# An antibody Fv against chloroplast ribosomal protein uL3c

The target is large ribosomal subunit protein uL3c (RPL3) from Bigelowiella natans.

Target sequence: AAAARASSSALVALPGGRMIEVPHMTKDYRDVKVCSRQRKWEIREHMRDPIKMGLMGTKAGMTTYYDDEGIAHPVTVIALEAGNVVTQVKTKETDGYDAVQLAYKETRDRTIPWPERQHLRKHGNVKAMKHLKEFKIADVSEFTPGQQLKAEELFEVGDLVDVSGTSSGKGFQGSIRRWGMKRGPMSHGSKSHRQHGSIGCSATPSRVYKGLKMAGRMGNERKTVKKLPVMMVNDEEKYIVVRGSVPGKKGTIVELRPTKIVGKHC

Starting Fv, with each chain numbered sequentially: VH: QVQLVQSGAEVKKPGASVKVSCKASGYTFTDYYMHWVRQAPGQGLEWMGYINPSGGYTKYNEKFKGKATMTSDTSASTAYMELSSLRSDDTAVYYCARGDLYEGYFDYWGQGTTVTVSS VL: DIVMTQSPSTLSASVGDRVTITCKASQSIDSYVAWYQQKPGKAPKLLISDASSLESGVPSRFSGSGSGTEFTLTISSLQPDDFATYFCQQYDESPYTFGQGTKLEIK

Predicted structure:
């Protein structure tokens, strides 16, 4: 049955311009478990499972998977750029809590401040990396500074992951529109109409101050999309595929963590 | 005295693999990255990649990804590079070279290992 | 990838001459340039790092200069032992790349 769907695939560009061919998923995932009473109890017990290690990636793009019944399923390809190297390992004895720090996305030495470069040298002799993120996990004993994490050792097809990232930014458009877009340019009672959190400025061309004062970003906040099934893991070609969408646009750095809360399928 | 001693010359047929060794002495092996550089006959030098012996982190020149596999054995202070699916254009001298963490230049080189691939 | 272009490809000179080898990068690489000397059948030997920093044990007749995109290696008074091929190398970003080499021949 899997061979019948193998003829279709999609090309996705990874960061750095390398193209990969993501085969159409031929696994029949319609074999979704019916949620028995026993399954419901098992799911509740997993809400207390020890927190396991995750990793970081870069959103590379989305593609569509068509199952045997013709139903379209969106999937997101997450590239594994150079990195996912353990740096600092924290323990309750040394730091009061257990955590593993990961470094991700190798960069030029000069883009990283001296103190951070010394931190990386101290903790595993690690190359300069753009992103350092801490993962609080239950058991740090198997992680050592300088260790490179492999996605195939952390995740299997069918695992549920939570994917965190920064949502798409819209800039300062919203505040400016709210201040005057709907009022029209002919409003001469401008004090009451354009005052929102008064600045106290007396100069007429303080329009920039009012807009900046009222500016709120639409997007650009941390968001987590939970319970995404892992569809593929490929350490050789450096990608993970998850079902659904992840936060941000192409190129957004994301964090993949094993889902702590299970049971949505019931 | 810092010294990098490589394994001897190899003659291989197309499709075979070869594993070149580079034994380091005279310094703390895990304090420096080990790089591999190739030189085809009559040609210039090409950087192939590196390994951090502390933890095994590797980075490959995309040109050699899938061709070369770099490993190390810290207990033996030895770095290895395995070349798979050899072709005639893989005929070259392969050097190991030591580099500091933040420096991509190579202060000490192995003597080179000649790998010849002939049908 | 950053391309390093050396000139000349071959240089003939006499003992005592002052020679200059030029290396041009396809983009600005600050001072992240090293120079190597390679004699036939031998591994390359580091001469200069950071564009101008002379390595320990290298004779003072060797000097380097340049920044940005253009770099030079100068031998102030050529000796018979200086017959070799010279390479520049950038290490600003991966993949690290070498110039094609300059063969220095003694007349």
């Amino acid at each position: 049955a899997a061979a019948a769907r193998a003829s279709s695939s999609a090309l996705v560009a990874l960061p750095g311009g390398r193209m990969i061919e993501v085969p159409h998923m031929t696994k029949d995932y319609r074999d979704v478990k019916v949620c028995s009473r026993q399954r419901k109890w098992e799911i509740r017990e997993h809400m207390r499972d020890p927190i396991k290690m995750g990793l970081m990636g870069t959103k590379a793009g989305m593609t569509t998977y068509y199952d045997d019944e013709g139903i379209a399923h969106p999937v997101t390809v997450i590239a594994l750029e150079a990195g996912n190297v353990v740096t600092q390992v924290k323990t309750k004895e040394t730091d009061g809590y257990d955590a593993v720090q990961l470094a991700y996305k190798e960069t030029r030495d000069r883009t990283i401040p001296w103190p951070e470069r010394q931190h990386l040298r101290k903790h595993g002799n690690v190359k300069a990396m753009k992103h350092l993120k801490e993962f609080k996990i239950a058991d740090v004993s198997e992680f050592t500074p300088g260790q490179q994490l492999k996605a195939e050792e952390l995740f299997e097809v069918g695992d549920l992951v939570d994917v965190s990232g920064t949502s798409s930014g819209k800039g300062f458009q919203g505040s400016i529109r709210r201040w005057g877009m709907k009022r029209g340019p002919m409003s001469h009672g401008s004090k009451s109409h354009r005052q929102h959190g008064s600045i106290g400025c007396s100069a007429t061309p303080s329009r920039v101050y009012k807009g900046l004062k009222m500016a709120g970003r639409m997007g650009n906040e941390r968001k987590t999309v939970k319970k995404l099934p892992v569809m593929m893991v490929n350490d050789e070609e450096k990608y993970i595929v998850v079902r659904g969408s992840v936060p941000g646009k192409k190129g957004t750095i994301v964090e993949l963590r094993p889902t702590k809360i299970v049971g949505k399928h019931c | 005295q810092v010294q990098l001693v490589q394994s001897g010359a190899e003659v291989k047929k197309p499709g075979a693999s070869v594993k070149v060794s580079c034994k380091a002495s005279g310094y703390t092996f895990t304090d420096y990255y080990m790089h591999w550089v190739r030189q085809a006959p009559g040609q210039g030098l090409e950087w192939m990649g590196y390994i951090n012996p502390s933890g095994g982190y590797t980075k490959y020149n995309e040109k050699f990804k899938g061709k070369a596999t770099m490993t190390s054995d810290t207990s033996a202070s030895t770095a290895y590079m395995e070349l798979s699916s050899l072709r005639s254009d893989d005929t070259a001298v392969y050097y190991c070279a030591r580099g500091d963490l933040y420096e991509g230049y190579f202060d000490y080189w192995g003597q080179g290992t000649t790998v010849t691939v002939s049908s | 990838d950053i391309v390093m272009t050396q000139s000349p490809s071959t240089l003939s000179a006499s003992v005592g001459d002052r020679v200059t080898i030029t290396c041009k990068a396809s983009q600005s690489i600050d001072s992240y340039v090293a120079w190597y000397q390679q004699k036939p059948g031998k591994a390359p030997k580091l001469l200069i790092s950071d564009a101008s920093s002379l390595e320990s044990g290298v004779p003072s007749r060797f000097s380097g200069s340049g920044s940005g995109t253009e770099f030079t290696l100068t031998i102030s008074s050529l000796q018979p032992d200086d017959f070799a091929t010279y390479f520049c190398q950038q290490y600003d970003e991966s993949p690290y790349t070498f110039g094609q080499g300059t063969k220095l021949e003694i007349k």

Every structure here is a computed model, and every outcome is predicted from those models rather than measured.

## The heavy-chain CDR-H1 and CDR-H2 loops

Trial 1 pairs heavy-chain S54->T with light-chain E55->Q, and comes out behind the starting design in the prediction. The serine only grazes target G124, P145 and G146, while the threonine settles against G124. Light-chain position 55 has no lasting contact in either form. These contacts don't explain the setback, and the starting design remains the current lead.

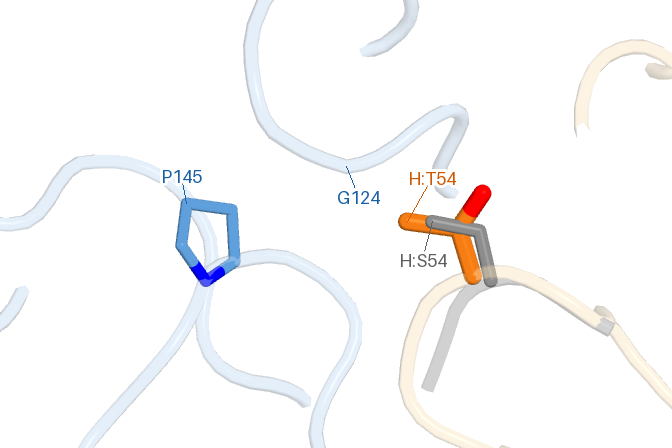
Heavy-chain S54->T beside target G124 and P145, with the old side chain in gray, the new one in orange and target residues in blue. Only one of the repeated predictions is pictured each time, with dashes for its possible hydrogen bonds; the discussion ignores those that don't recur across predictions.

Trial 2 combines heavy-chain D31->S, N52->H, Y57->K and D100->N, and is predicted to bind far more weakly. In the current lead, heavy-chain D31 hydrogen-bonds through its backbone to target N125, and heavy-chain N52 bonds to the backbone of target G124 and N125. Heavy-chain Y57 lies across target G83, V85, M129 and Q148 and bonds to E106, while heavy-chain D100 forms a salt bridge with target R121. The mutant cannot be placed reliably on the target, so its contacts are unknown. Disturbing so many interactions together may be too much, but no single mutation can be blamed, and none is kept.

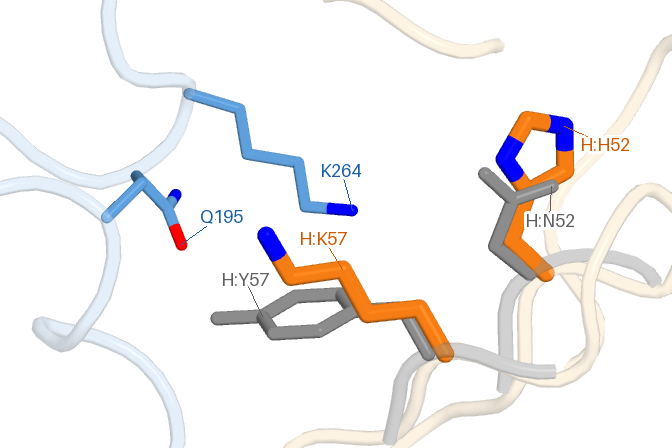
Heavy-chain Y57->K and N52->H, with the old binder laid onto the new pose and target Q195 and K264 drawn.

## CDR-H3 and its surroundings

With heavy-chain L101->I and light-chain E55->Q, trial 3 probably comes out behind in the prediction. Like the leucine, the isoleucine rests against target N125, V126 and K127 and bonds to K127 through its backbone, but it loses R121. Heavy-chain Y102 picks up contacts with target V126, K127 and A128, and light-chain position 55 stays out of the interface. Branching closer to the backbone may suit position 101 less well, though the trial doesn't isolate this. The current lead stands.

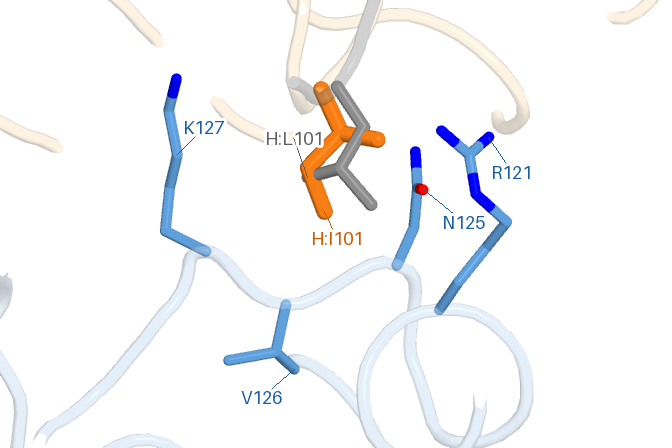
Heavy-chain L101->I among target R121, N125, V126 and K127.

Trial 4 makes heavy-chain S54->T, T58->E and Y102->W along with light-chain E55->Q, and comes out slightly ahead in the prediction. The tryptophan keeps the tyrosine's packing against target D109, R117 and R121 and adds A128, but gives up a hydrogen bond to the R117 backbone. Heavy-chain T54 again meets target G124, heavy-chain position 58 loses a marginal contact with target Q148, and light-chain Q55 has no steady partner. Since the mutations at 54 and 55 fall behind as a pair in trial 1, the small gain presumably involves heavy-chain E58, W102 or both. All four mutations enter the current lead.

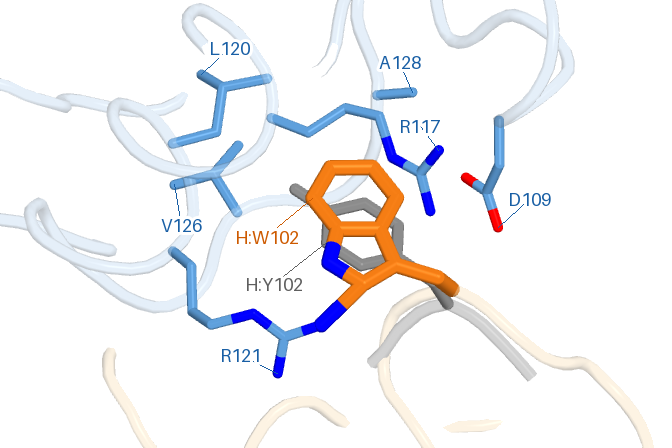
Heavy-chain Y102->W with target D109, R117, L120, R121, V126 and A128.

In trial 5, heavy-chain D100->E and E103->S with the light-chain reversion Q55->E probably leave the design behind in the prediction. Either acid at position 100 pairs with target R121. The serine at 103 skims target D109, as the glutamate does, and also brushes K127, while light-chain position 55 remains unengaged. The contacts offer no clear reason for a loss, and the mutations are dropped.

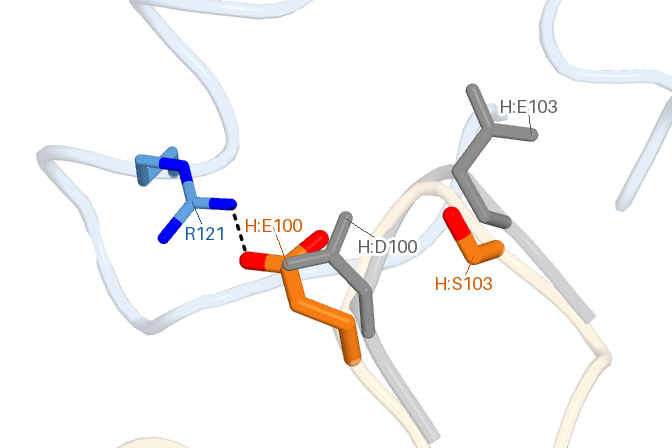
Heavy-chain D100->E and E103->S with target R121.

Trial 6 brings heavy-chain D31->E and W102->Y together with light-chain S28->D, and is predicted to bind more tightly. The restored tyrosine sits against target D109, R117, K127 and A128, and makes hydrogen bonds to the R117 and V126 backbones that the tryptophan lacks. Light-chain D28 gains a backbone hydrogen bond to target R110, and an acid plausibly suits the neighborhood of that arginine. Heavy-chain position 31 keeps its backbone bond to target N125. The added polar contacts could explain the gain, though the credit can't be divided. This design becomes the current lead.

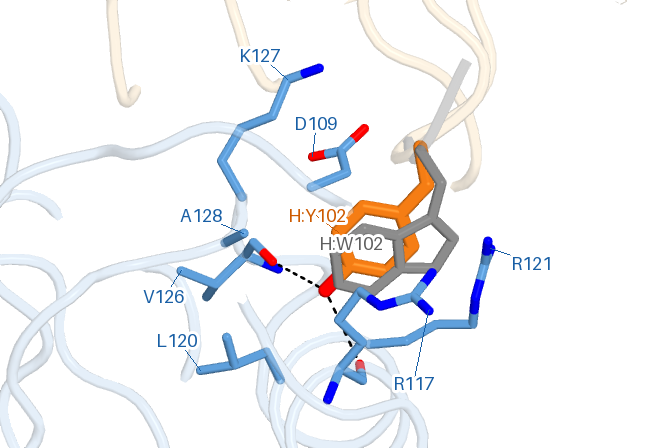
Heavy-chain W102->Y with target D109, R117, R121, V126, K127 and A128.

Heavy-chain K65->R, D100->E and E103->T make up trial 7, which comes out about level in the prediction. Where the framework lysine has no stable partner, the arginine reaches the backbone of target E236 and forms a salt bridge with E237. Heavy-chain E100 holds the bridge to target R121, heavy-chain Y102 now leans on that arginine too, and heavy-chain T103 only brushes target D109 and K127. However, light-chain Y96 loses its hydrogen bond to target K127. The gains and the loss may cancel, and the current lead is unchanged.

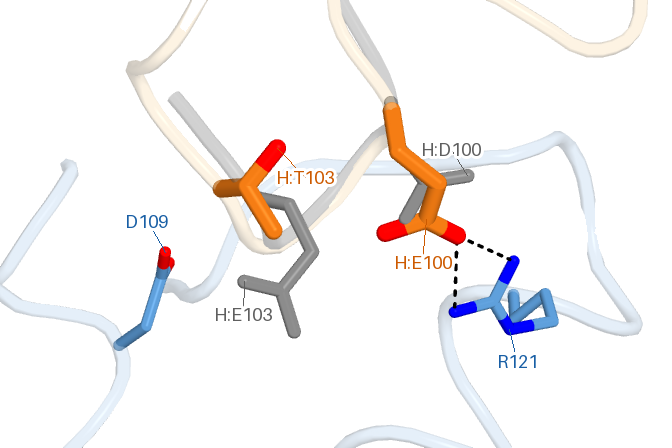
Heavy-chain D100->E and E103->T with target D109 and R121.

## CDR-H2, CDR-L1 and the heavy-chain framework

Trial 8 introduces heavy-chain G55->Y and light-chain I29->Y, and lands far behind in the prediction. The glycine makes a backbone-to-backbone hydrogen bond with target Q148, and the isoleucine is only in glancing contact with target R110. The mutant yields no trustworthy placement. A ring may not fit where glycine lets the two backbones approach, or the other tyrosine may distort CDR-L1. The trial can't distinguish these possibilities, and both mutations are discarded.

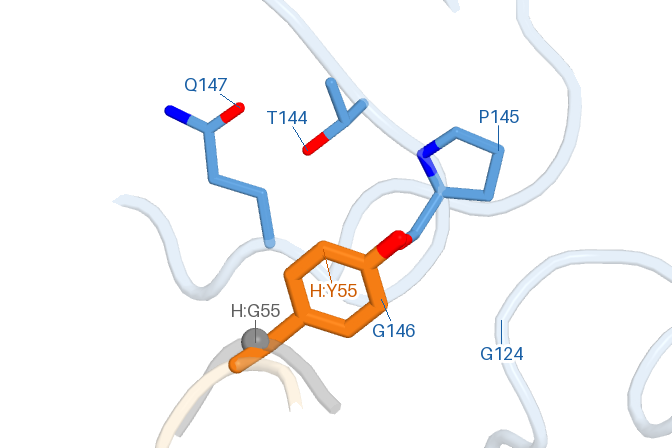
Heavy-chain G55->Y with target G124, T144, P145, G146 and Q147.

Trial 9, heavy-chain E31->D and K59->R, leaves predicted binding about the same. Position 31 bonds to target N125 through its backbone, which either acid can do. The arginine preserves the lysine's packing and salt bridge with target E106 and extends to A82, suggesting that either positive side chain serves. Elsewhere, heavy-chain E62 pairs with target R18 and heavy-chain K65 bonds to the backbone of target E236, with no evident benefit. Neither mutation is carried forward.

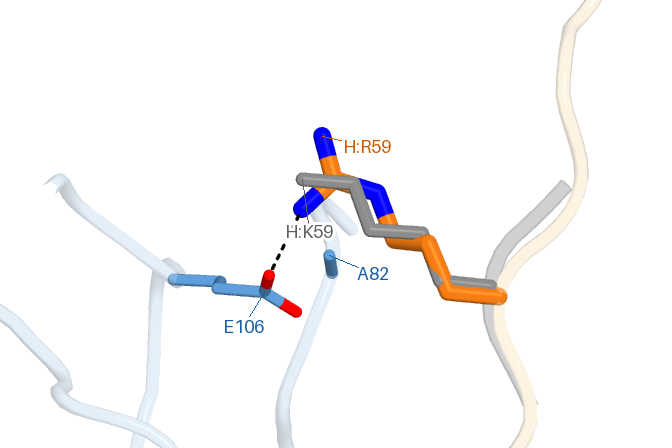
Heavy-chain K59->R beside target A82 and E106.

Trial 10 combines heavy-chain K65->R, D100->E and G104->S, and comes out ahead in the prediction. The arginine again engages target E236 and E237. It also lies against target R18, a like-charge pairing perhaps eased by the salt bridge that heavy-chain E62 gains with R18. Heavy-chain E100 loses the bridge to target R121 and merely grazes K127, while heavy-chain Y102 takes up packing against target R121. The new serine hydrogen-bonds to target K127, which the glycine does not, as light-chain Y96 lets go of it.

Trial 7 shares the first two mutations but leaves that lost bond unreplaced. This points toward the serine hydroxyl, although the two designs also differ at heavy-chain position 103. All three mutations join the current lead.

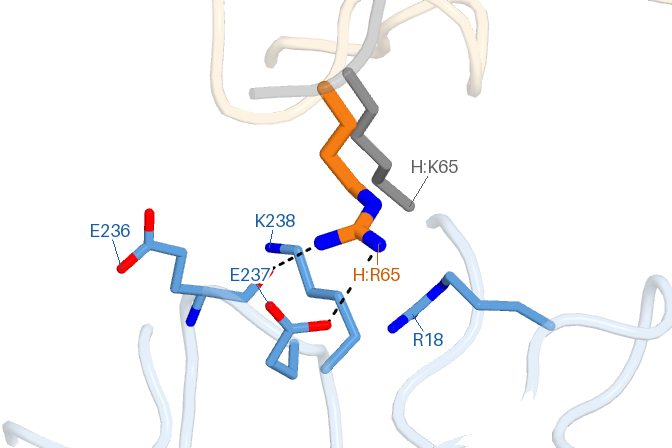
Heavy-chain K65->R with target R18, E236, E237 and K238.

## The loops around target N125 and K127

In trial 11, heavy-chain E103->S and S104->G make no real difference to the prediction. Position 103 stays at the fringe of target D109. Removing the hydroxyl at 104 breaks its bond to target K127, but light-chain Y96 resumes its own bond to that lysine, so the two partners may be interchangeable. The current lead keeps heavy-chain E103 and S104.

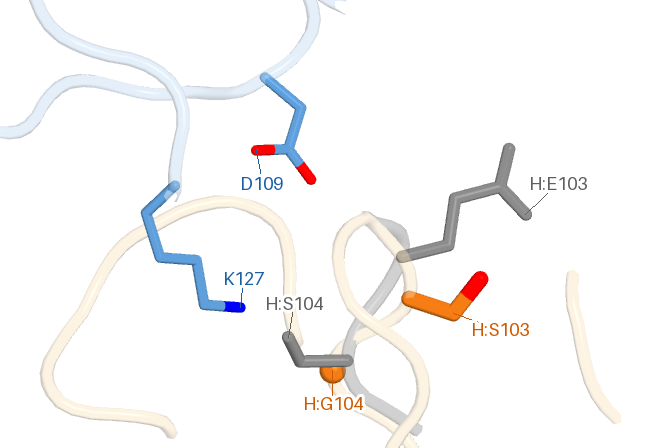
Heavy-chain E103->S and S104->G with target D109 and K127.

Trial 12 is the single mutation heavy-chain Y57->S, and it is predicted to bind about as tightly as the current lead. The serine retains contact with target Q148 but gives up the ring's packing against V85 and M129 and its hydrogen bond to E106. Other residues appear to compensate: heavy-chain Y50 presses against target E106, heavy-chain E58 forms a salt bridge with target K150, and light-chain Y96 bonds to target K127. A well-connected side chain can thus be dispensable in the model. With no gain from the swap, the tyrosine stays.

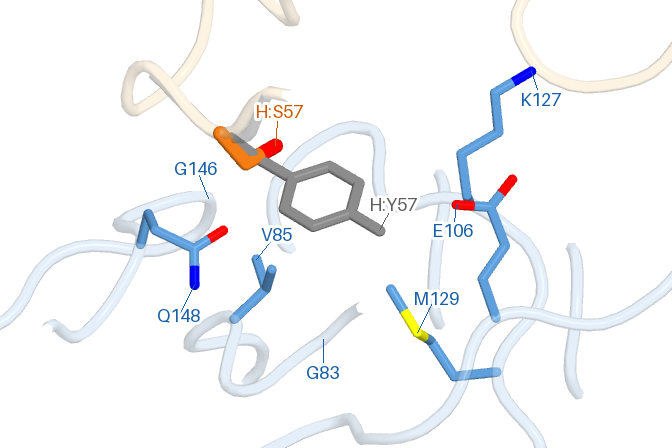
Heavy-chain Y57->S with target G83, V85, E106, M129 and Q148.

Trial 13 makes heavy-chain E31->D, E103->T and S104->G, and is predicted to bind slightly more weakly. Position 31 keeps its backbone bond to target N125, and position 103 still only skims target D109. The serine's bond to target K127 disappears, and this time light-chain Y96 does not step in. Light-chain D28 also loses its backbone bond to target R110. Either loss could account for the small decline, and the current lead holds.

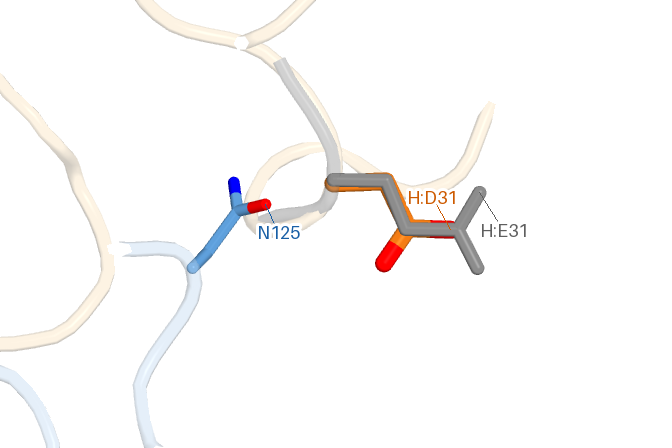
Heavy-chain E31->D beside target N125.

With heavy-chain E31->D and E103->S, trial 14 comes out roughly even in the prediction. The backbone bond to target N125 and the faint contact with D109 both persist, and heavy-chain E100 gains a salt bridge to target R121 without a clear benefit. This suggests that the shorter acid at position 31 is not by itself the cause of the decline in trial 13. Neither mutation is adopted.

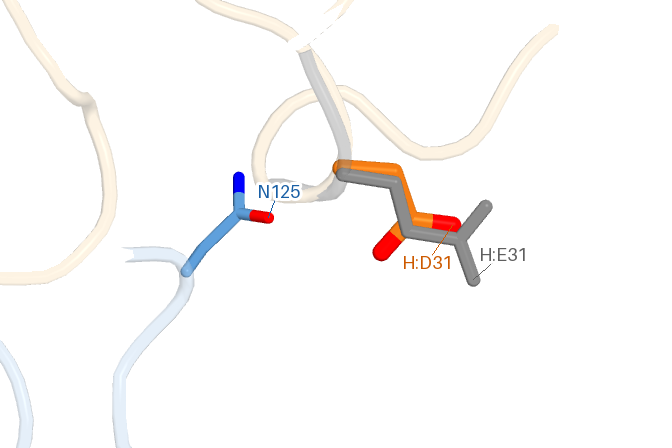
Heavy-chain E31->D, shown with target N125.

## The interface as a whole

The best design overall is the one from trial 10, which is predicted to bind far more tightly than the start and has a confidently modeled interface. It carries heavy-chain D31->E, S54->T, T58->E, K65->R, D100->E and G104->S, plus light-chain S28->D and E55->Q.

Final Fv sequence: VH: QVQLVQSGAEVKKPGASVKVSCKASGYTFTEYYMHWVRQAPGQGLEWMGYINPTGGYEKYNEKFRGKATMTSDTSASTAYMELSSLRSDDTAVYYCARGELYESYFDYWGQGTTVTVSS VL: DIVMTQSPSTLSASVGDRVTITCKASQDIDSYVAWYQQKPGKAPKLLISDASSLQSGVPSRFSGSGSGTEFTLTISSLQPDDFATYFCQQYDESPYTFGQGTKLEIK

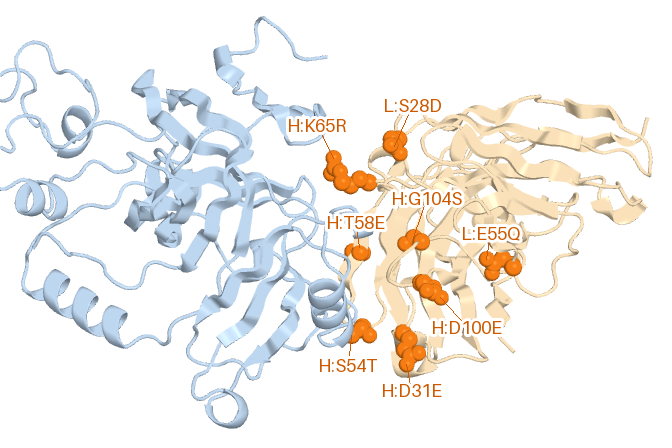
The whole final complex, with the target in pale blue, the binder in pale orange and the side chains that differ from the start as orange spheres.

The predictions favor a binder centered on target G124 to A128. Heavy-chain Y33 and N52 hydrogen-bond to that stretch of backbone, and heavy-chain L101 and an aromatic at 102 pack against it, with tyrosine offering hydrogen bonds that tryptophan doesn't. Target K127 seems best served by a hydroxyl from heavy-chain S104 or light-chain Y96.

Around that center, the models favor complementary charge. Light-chain acids at 28, 30, 92 and 93 face target R108 and R110, and lysine or arginine at heavy-chain 59 meets target E106. Heavy-chain E62 and R65 pair with target R18 and E237, respectively. Heavy-chain position 31 accepts either acid, and 57 and 103 tolerate serine.

The predictions argue most strongly against tyrosines at heavy-chain 55 and light-chain 29 together, and against the combined replacement of heavy-chain D31, N52, Y57 and D100. More tentatively, they also disfavor isoleucine at heavy-chain 101.